Researcher: A tyrosine on an exposed strand marks this site on L-carnitine dehydrogenase from Alphaproteobacteria, offering both backbone and ring to a 79-residue minibinder.

The target is: MQIDAPLEIYSATVRPEWIDYNGHMNVAYYLMAADHAMDAFGSLIGIGESYTQATNKSTFALDTRIVYLRELVSDAPFRVTAQLVAFDAKRMHVCLHLLHGEEGWISALSEWVLVHVDLGARRSESMPDETLAKLRDIMAAHEGLGRHQALARPFGLLGDSK

The starting binder is: RSLLEIMQDVVAQFQEPGLVIDESKSEPRLFFEDGALVIQFDATWPDSNGRPRRVRMRIIVERPDKGPLVELIITYLDR

Backbone model:
């Protein structure tokens, strides 16, 4: 199976209503864009919205960070890539790069730790075997990717074990 | 601009897409840590599925005149 490294999971254009009074993308809309990208990642690994509707199980964020590097302006195209950094039976650590869609520079970095949860039982549990198999395949494709130096401070599963 | 106005502006930017400040505990705090201005508050943020999540927002603003944020750190309090 061919897996992109990193995954190209989301793209959009900065909308005029996302612009602050300085002409730059409002920092809260970076969080919204990252949230949408994480939804797309969840769907890719088989635990997105339809899975939740069928099983009453979902993913919850435990920790998120955004590092803001360079502002986007109105009507700028942007792309979001996803790197699987680490995972275990219940949790995953994903690093997002928000890139200018034409010029290719990194506008922001965002890291997310999510946990798989049974909403009815209100506790975490292991992800389905099919999802874990997809994560193993993605991890194998992504293990050669590096990390941006702005992410040197420990975070997520790297802060826990490696 | 005053430090209070900077804090109010940053908070307002997050409220626009739906963040709701948790006033039952404490007001947002503004302080210096390691040479950076830090804004911290507890709030409710709707996740991508519309579920309200209780969060602690830490917003690091090293140079207020260059833009509103250098780094955002979110800890989810309702886990």
């Amino acid at each position: 199976m061919q897996i992109d490294a990193p995954l190209e999971i989301y793209s959009a254009t900065v909308r005029p209503e996302w612009i602050d009074y300085n002409g730059h993308m409002n920092v809260a809309y970076y969080l919204m864009a990252a949230d949408h990208a994480m939804d797309a990642f969840g769907s890719l690994i088989g635990i997105g919205e339809s899975y939740t509707q069928a099983t009453n199980k979902s993913t919850f964020a435990l920790d998120t960070r955004i590092v803001y590097l360079r502002e986007l302006v109105s009507d700028a195209p942007f792309r979001v890539t996803a790197q699987l950094v680490a995972f275990d039976a219940k949790r995953m650590h994903v690093c997002l790069h928000l890139l200018h869609g034409e010029e290719g520079w990194i506008s922001a970095l965002s890291e997310w730790v999510l946990v798989h949860v049974d909403l009815g039982a209100r506790r975490s549990e292991s992800m389905p075997d099919e999802t874990l198999a997809k994560l193993r395949d993605i991890m194998a494709a992504h293990e050669g990717l590096g990390r941006h130096q702005a992410l040197a401070r420990p975070f997520g599963l790297l802060g826990d074990s490696k | 601009r005053s430090l209070l106005e900077i804090m109010q502006d940053v908070v307002a930017q997050f409220q626009e897409p739906g963040l709701v400040i948790d006033e039952s505990k404490s007001e947002p705090r503004l302080f210096f840590e390691d040479g950076a201005l830090v804004i911290q508050f507890d709030a409710t943020w709707p996740d991508s599925n519309g579920r309200p999540r209780r969060v602690r927002m830490r917003i690091i603003v090293e140079r207020p005149d260059k833009g509103p944020l250098v780094e955002l750190i979110i800890t989810y309090l309702d886990r």

Modeller: All structures and binding effects here are computed predictions, not measurements. Each round is compared with the parent sequence, the best design so far.

Researcher: The first round is F14D/L72M. On the binder's helix, Phe14 rests against target Val27 and Ala28; on its fourth strand, Leu72 contacts target Ile66 and Tyr68. What happens?

Modeller: Predicted affinity decreases sharply. Asp14 only grazes target Ala28, and Met72 keeps just the backbone hydrogen bond to target Ile66. Lost hydrophobic packing at either position could be responsible.

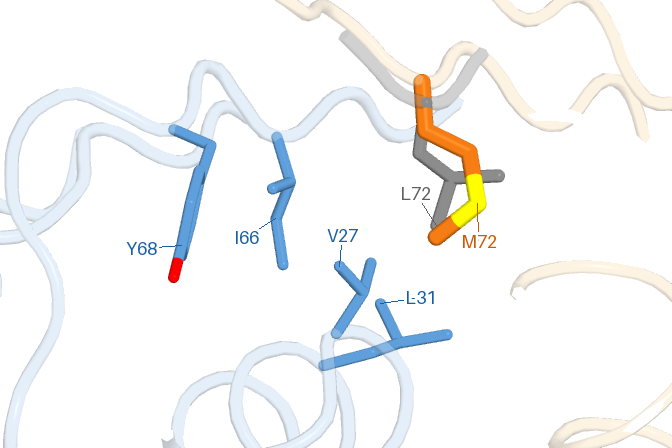
L72M is shown with the old side chain gray, the new one orange, and target Val27, Leu31, Ile66 and Tyr68 blue. The close-ups each come from a single predicted structure, whose polar contacts are dashed; the text goes by what most predictions agree on, which may be fewer bonds.

Researcher: And I74K/Y76I? Binder Ile74 touches target Leu31, binder Tyr76 covers target Ala61 to Asp63, and both pair with the target strand's backbone.

Modeller: The pair is predicted to be severely damaging. No reliable binding arrangement emerges, perhaps because a charge enters a nonpolar spot while a broad ring disappears.

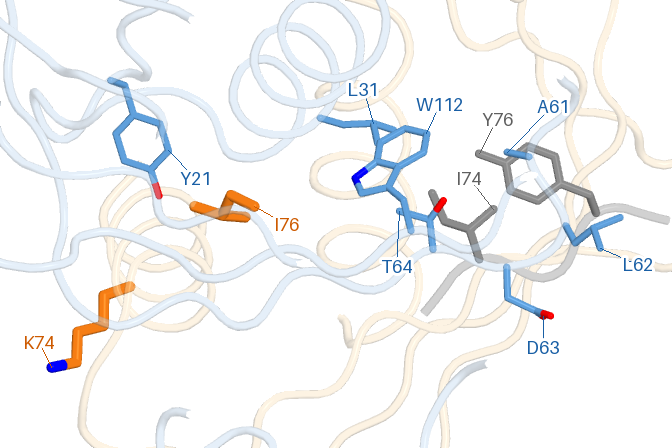
I74K/Y76I is laid onto the earlier pose, near target residues including Leu31, Leu62 and Thr64.

Researcher: What about L72Y/R79K? Binder Leu72 lies against target Ile66 and Tyr68, while binder Arg79 touches target Leu62 and salt-bridges Asp63.

Modeller: It greatly underperforms in silico. Tyr72 additionally reaches target Val27, but Lys79 finds no lasting partner. Ring bulk or the missing salt bridge may be the cost.

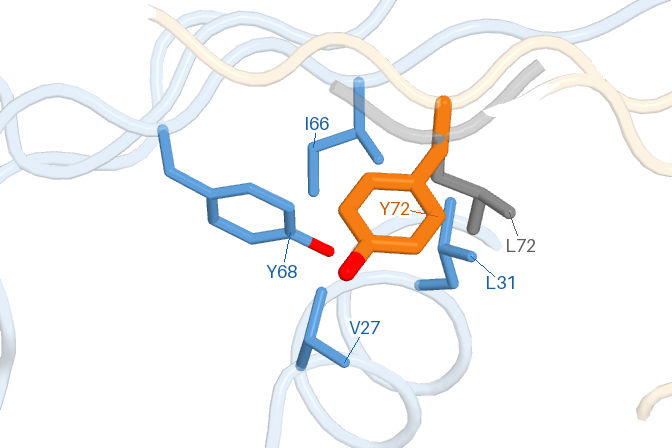
L72Y appears beside target Val27, Leu31, Ile66 and Tyr68.

Researcher: Binder Val70 shares a backbone hydrogen bond with target Tyr68. What does V70R do?

Modeller: Predicted affinity increases, and V70R enters the parent sequence. Arg70 keeps that bond and sits near target Arg153, a like charge, so the contacts don't explain the gain.

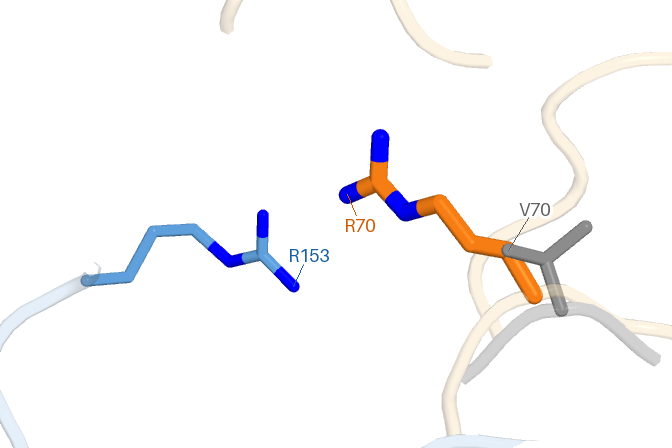
V70R is shown with target Arg153.

Researcher: How about P68K/T75W? On the fourth strand, binder Pro68 brushes target Glu71, and binder Thr75 skims target Leu62 and Asp63.

Modeller: Both together are predicted to be tolerated, leaving the parent sequence unchanged. The new side chains remain marginal contacts, probably too peripheral to add much.

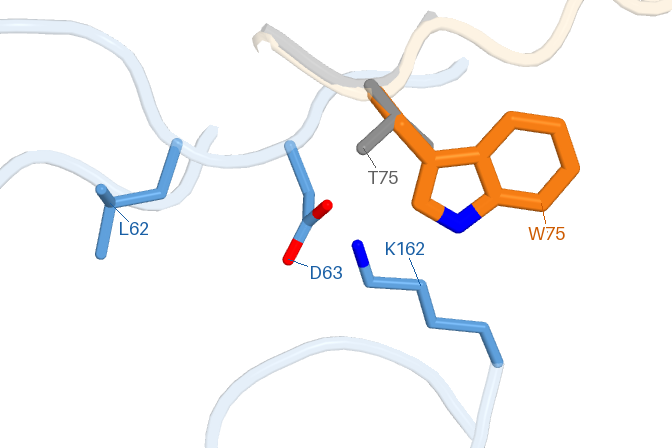
T75W appears with target Leu62, Asp63 and Lys162.

Researcher: Take L72E/R79Q, where binder Leu72 meets target Ile66 and Tyr68, and binder Arg79 leans on target Leu62.

Modeller: There is a large decrease in predicted affinity. Glu72 adds a hydrogen bond to target Tyr68, and Gln79 shifts to target Phe60. That bond may not repay stripping water from a carboxylate, though neither mutation is isolated.

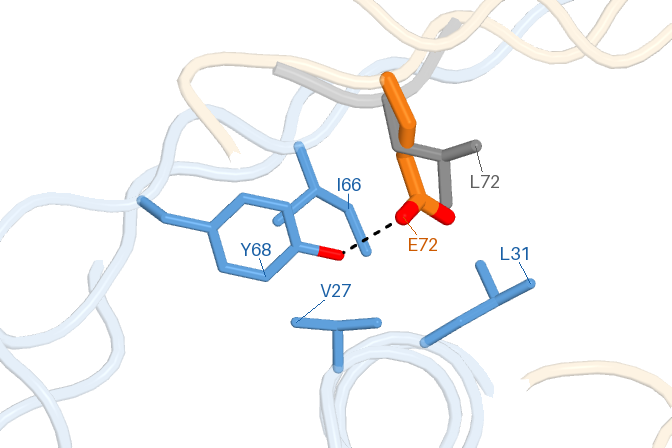
L72E is drawn among target Val27, Leu31, Ile66 and Tyr68.

Researcher: And S48E/I74K? In a binder loop, Ser48 contacts target Asp35, His36 and Asp39; binder Ile74 meets target Leu31 and Thr64.

Modeller: This underperforms heavily in silico. The binder docks differently, with neither new residue holding the target. Acid beside acids and lysine beside leucine are both plausible causes.

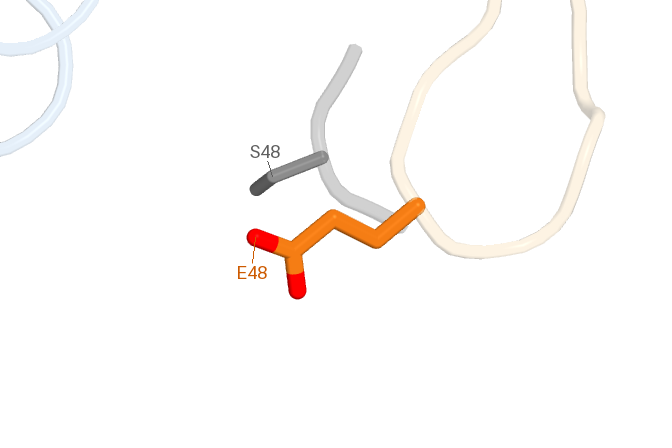
S48E is shown with the old binder laid onto the new pose and no target residue near enough to draw.

Researcher: F14L/S48L changes the binder's ring against target Val27 and Ala28, and its serine hydrogen-bonded to target Asp35 and Asp39. The result?

Modeller: Predicted affinity holds about level, and neither is kept. Leu14 retains target Ala28, while Leu48 lies against target Asp35 and His36 without those bonds. New hydrogen bonds from binder Gln13 may compensate.

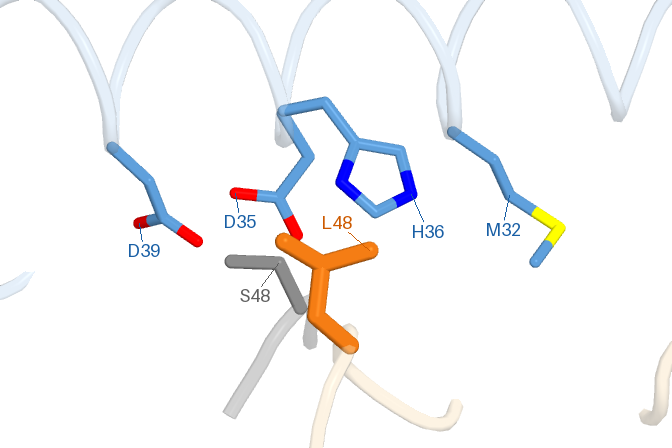
S48L appears with target Met32, Asp35, His36 and Asp39.

Researcher: What if F14V alone replaces that ring against target Val27 and Ala28?

Modeller: It is predicted to be highly damaging. Val14 touches target Ala28 but loses Val27. Leucine did too, so valine's shorter reach or poorer fit in a helix may make the difference.

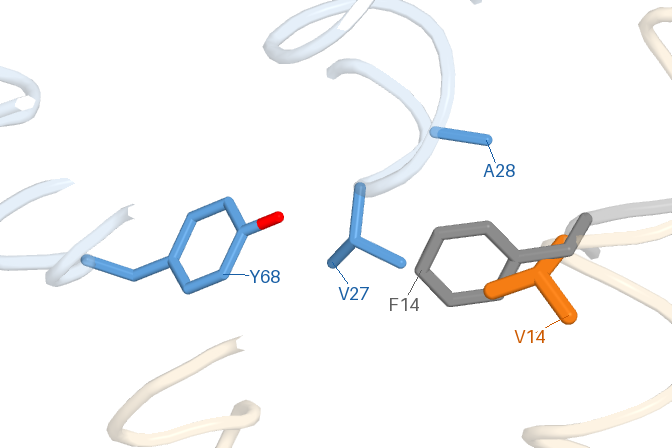
F14V is shown beside target Val27, Ala28 and Tyr68.

Researcher: Consider P17A/P68R. Binder Pro17 sits on target Ala28 and Tyr29; binder Pro68 hardly reaches target Glu71.

Modeller: The variant outperforms in silico and becomes the parent sequence. Ala17 keeps target Tyr29, and Arg68 hydrogen-bonds to the backbone of target Leu69. That bond could help, as could relieving proline's backbone constraints at either position.

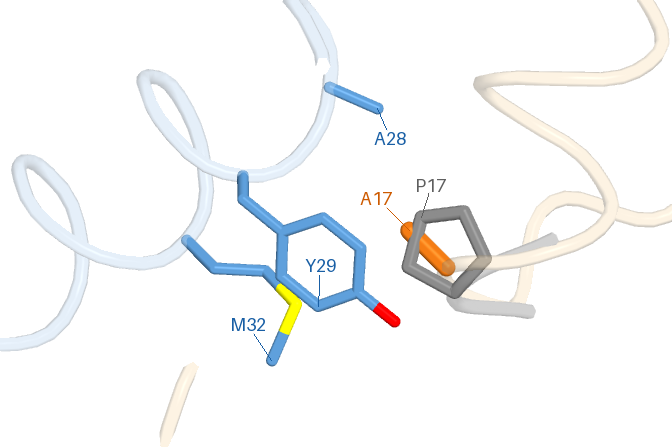
P17A appears with target Ala28, Tyr29 and Met32.

Researcher: And F14W/L69V? Binder Phe14 contacts target Val27 and Ala28, and binder Leu69 contacts target Val27 and Tyr68.

Modeller: The combination is predicted to be tolerated but isn't carried forward. Trp14 extends to target Leu31, and Val69 keeps leucine's partners. Losing the hydrogen bond from binder Glu16 to target Asn26 may offset the extra packing.

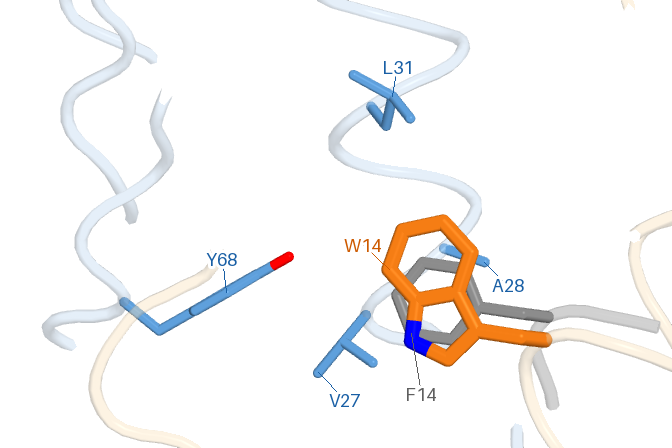
F14W is drawn with target Val27, Ala28, Leu31 and Tyr68.

Researcher: F14Y/R68L alters the same ring, plus the binder arginine bonded to target Leu69. How does it fare?

Modeller: Predicted affinity decreases. Tyr14 gains target Leu31 and a hydrogen bond to target Tyr68, but Leu68 makes only glancing contact. Losing arginine's bond or partly burying a hydroxyl could outweigh those gains.

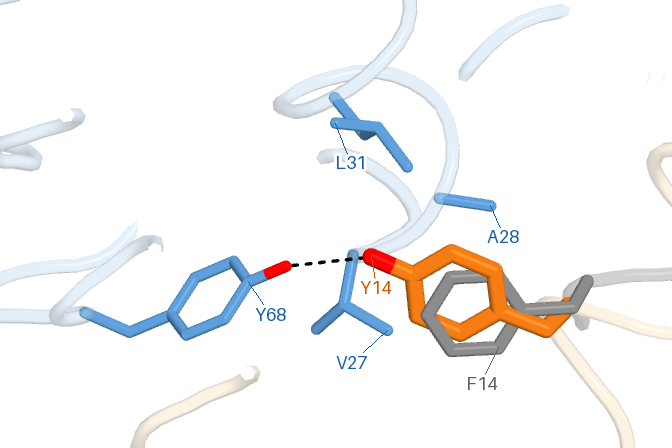
F14Y appears beside target Val27, Ala28, Leu31 and Tyr68.

Researcher: What about L72F by itself, at the binder leucine facing target Ile66 and Tyr68?

Modeller: In silico, it underperforms by a wide margin. Phe72 keeps those partners and adds target Leu31, yet binder Glu16, Arg51 and Arg68 lose contacts. The ring may unsettle the binder's seating; every replacement tried here is consistent with a need for leucine's shape.

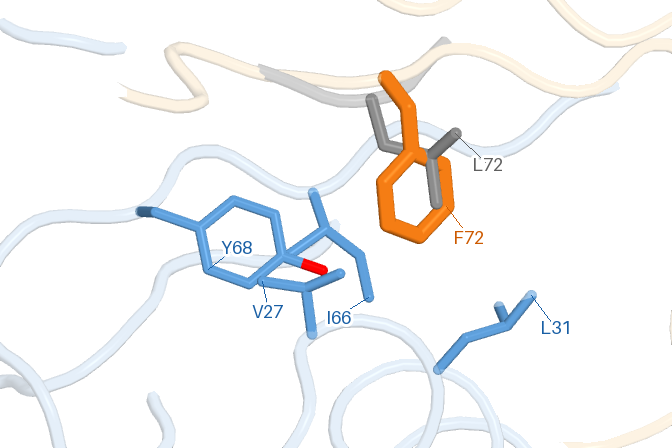
L72F is shown among target Val27, Leu31, Ile66 and Tyr68.

Researcher: And R53Y/R68K? Binder Arg53 lies on target Phe60 and bonds to Ala61's backbone; binder Arg68 bonds to target Leu69's backbone.

Modeller: These mutations are predicted to be damaging together. Lys68 forms a salt bridge with target Glu71, but Tyr53 disengages, suggesting that tyrosine cannot reproduce arginine's flexible reach.

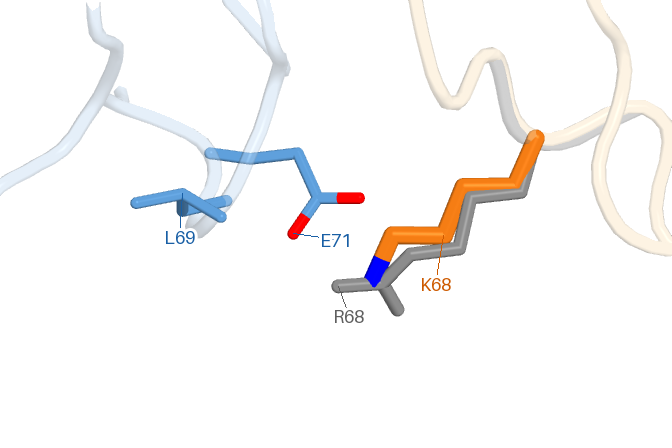
R68K appears with target Leu69 and Glu71.

Researcher: S48E/R53Y replaces that same Arg53, along with binder Ser48 against target Asp35 and His36. What follows?

Modeller: It underperforms the parent sequence in silico. Neither replacement keeps a stable contact. Target Asp35 may repel the glutamate, while tyrosine again forfeits arginine's interactions.

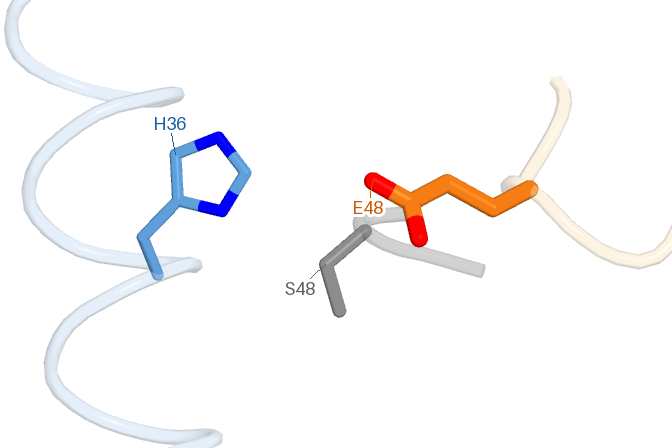
S48E is shown near target His36, with the old binder laid onto the new pose.

Researcher: What of N49R/I74V? Binder Asn49 just brushes target Asp39, and binder Ile74 rests on target Leu31 and Thr64.

Modeller: The pair is predicted to be advantageous, and both join the parent sequence. Arg49 salt-bridges target Asp39, lies against target Glu49 and hydrogen-bonds to target Thr52 and Ser58. Val74 preserves isoleucine's contacts. The new polar network is a plausible reason, but the mutations' contributions aren't separated.

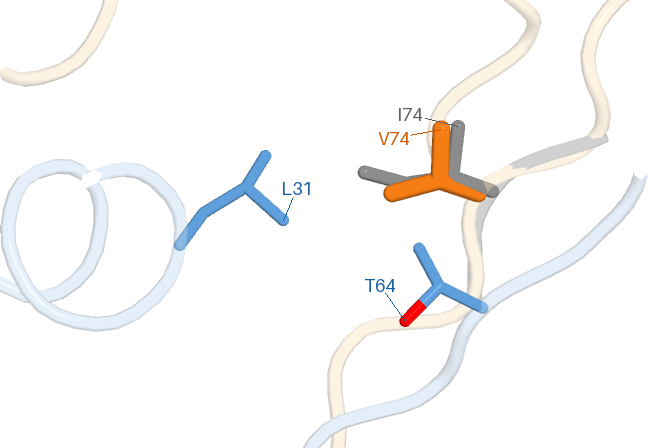
I74V is drawn with target Leu31 and Thr64.

Researcher: And E16K/R51W? Binder Glu16 skirts target Glu17, Asn26 and Tyr29; binder Arg51 bonds to target Ser58 and Thr59 and touches Phe60.

Modeller: Predicted affinity is essentially unchanged, so the parent sequence stays. Lys16 hydrogen-bonds to target Glu17 and Tyr29, while Trp51 loses hold and binder Arg49 sheds much of its network. Gains and losses may cancel.

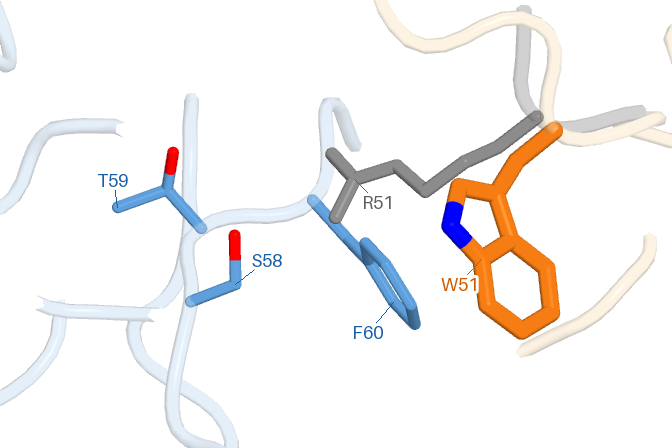
R51W appears beside target Ser58, Thr59 and Phe60.

Researcher: Which design comes out best, and what does this target want?

Modeller: P17A/N49R/P68R/V70R/I74V far outperforms the start in silico. Its sequence is: RSLLEIMQDVVAQFQEAGLVIDESKSEPRLFFEDGALVIQFDATWPDSRGRPRRVRMRIIVERPDKGRLRELIVTYLDR

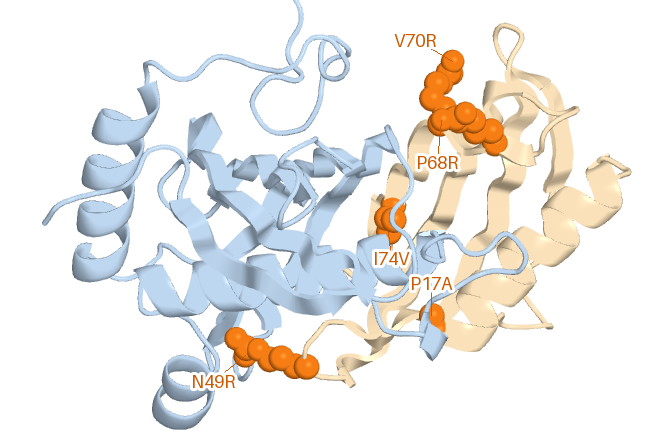
The final complex shows the target pale blue, the binder pale orange, and side chains that differ from the start as orange spheres.

Modeller: The predictions favor a binder strand whose positions 70, 72, 74 and 76 pair with the backbones of target Tyr68, Ile66, Thr64 and Leu62. Along it, they favor arginine at 70, leucine at 72 and valine or isoleucine at 74, retaining binder Tyr76 and the salt bridges from binder Glu71 to target Arg65 and Arg153.

Binder position 14 suits a sizeable hydrophobic side chain, while binder Trp45 covers target Leu31 and Met32. Around that nonpolar center, the best model has binder Ala17 and uses arginines at 49, 51, 53 and 68 for polar contacts, though 51 appears replaceable alongside E16K.

The predictions argue most directly against valine at binder position 14 and phenylalanine at 72. From paired mutations, they also disfavor charge at 14, 72 or 74, glutamate at 48 and tyrosine at 53. Extra contacts alone don't ensure higher predicted affinity.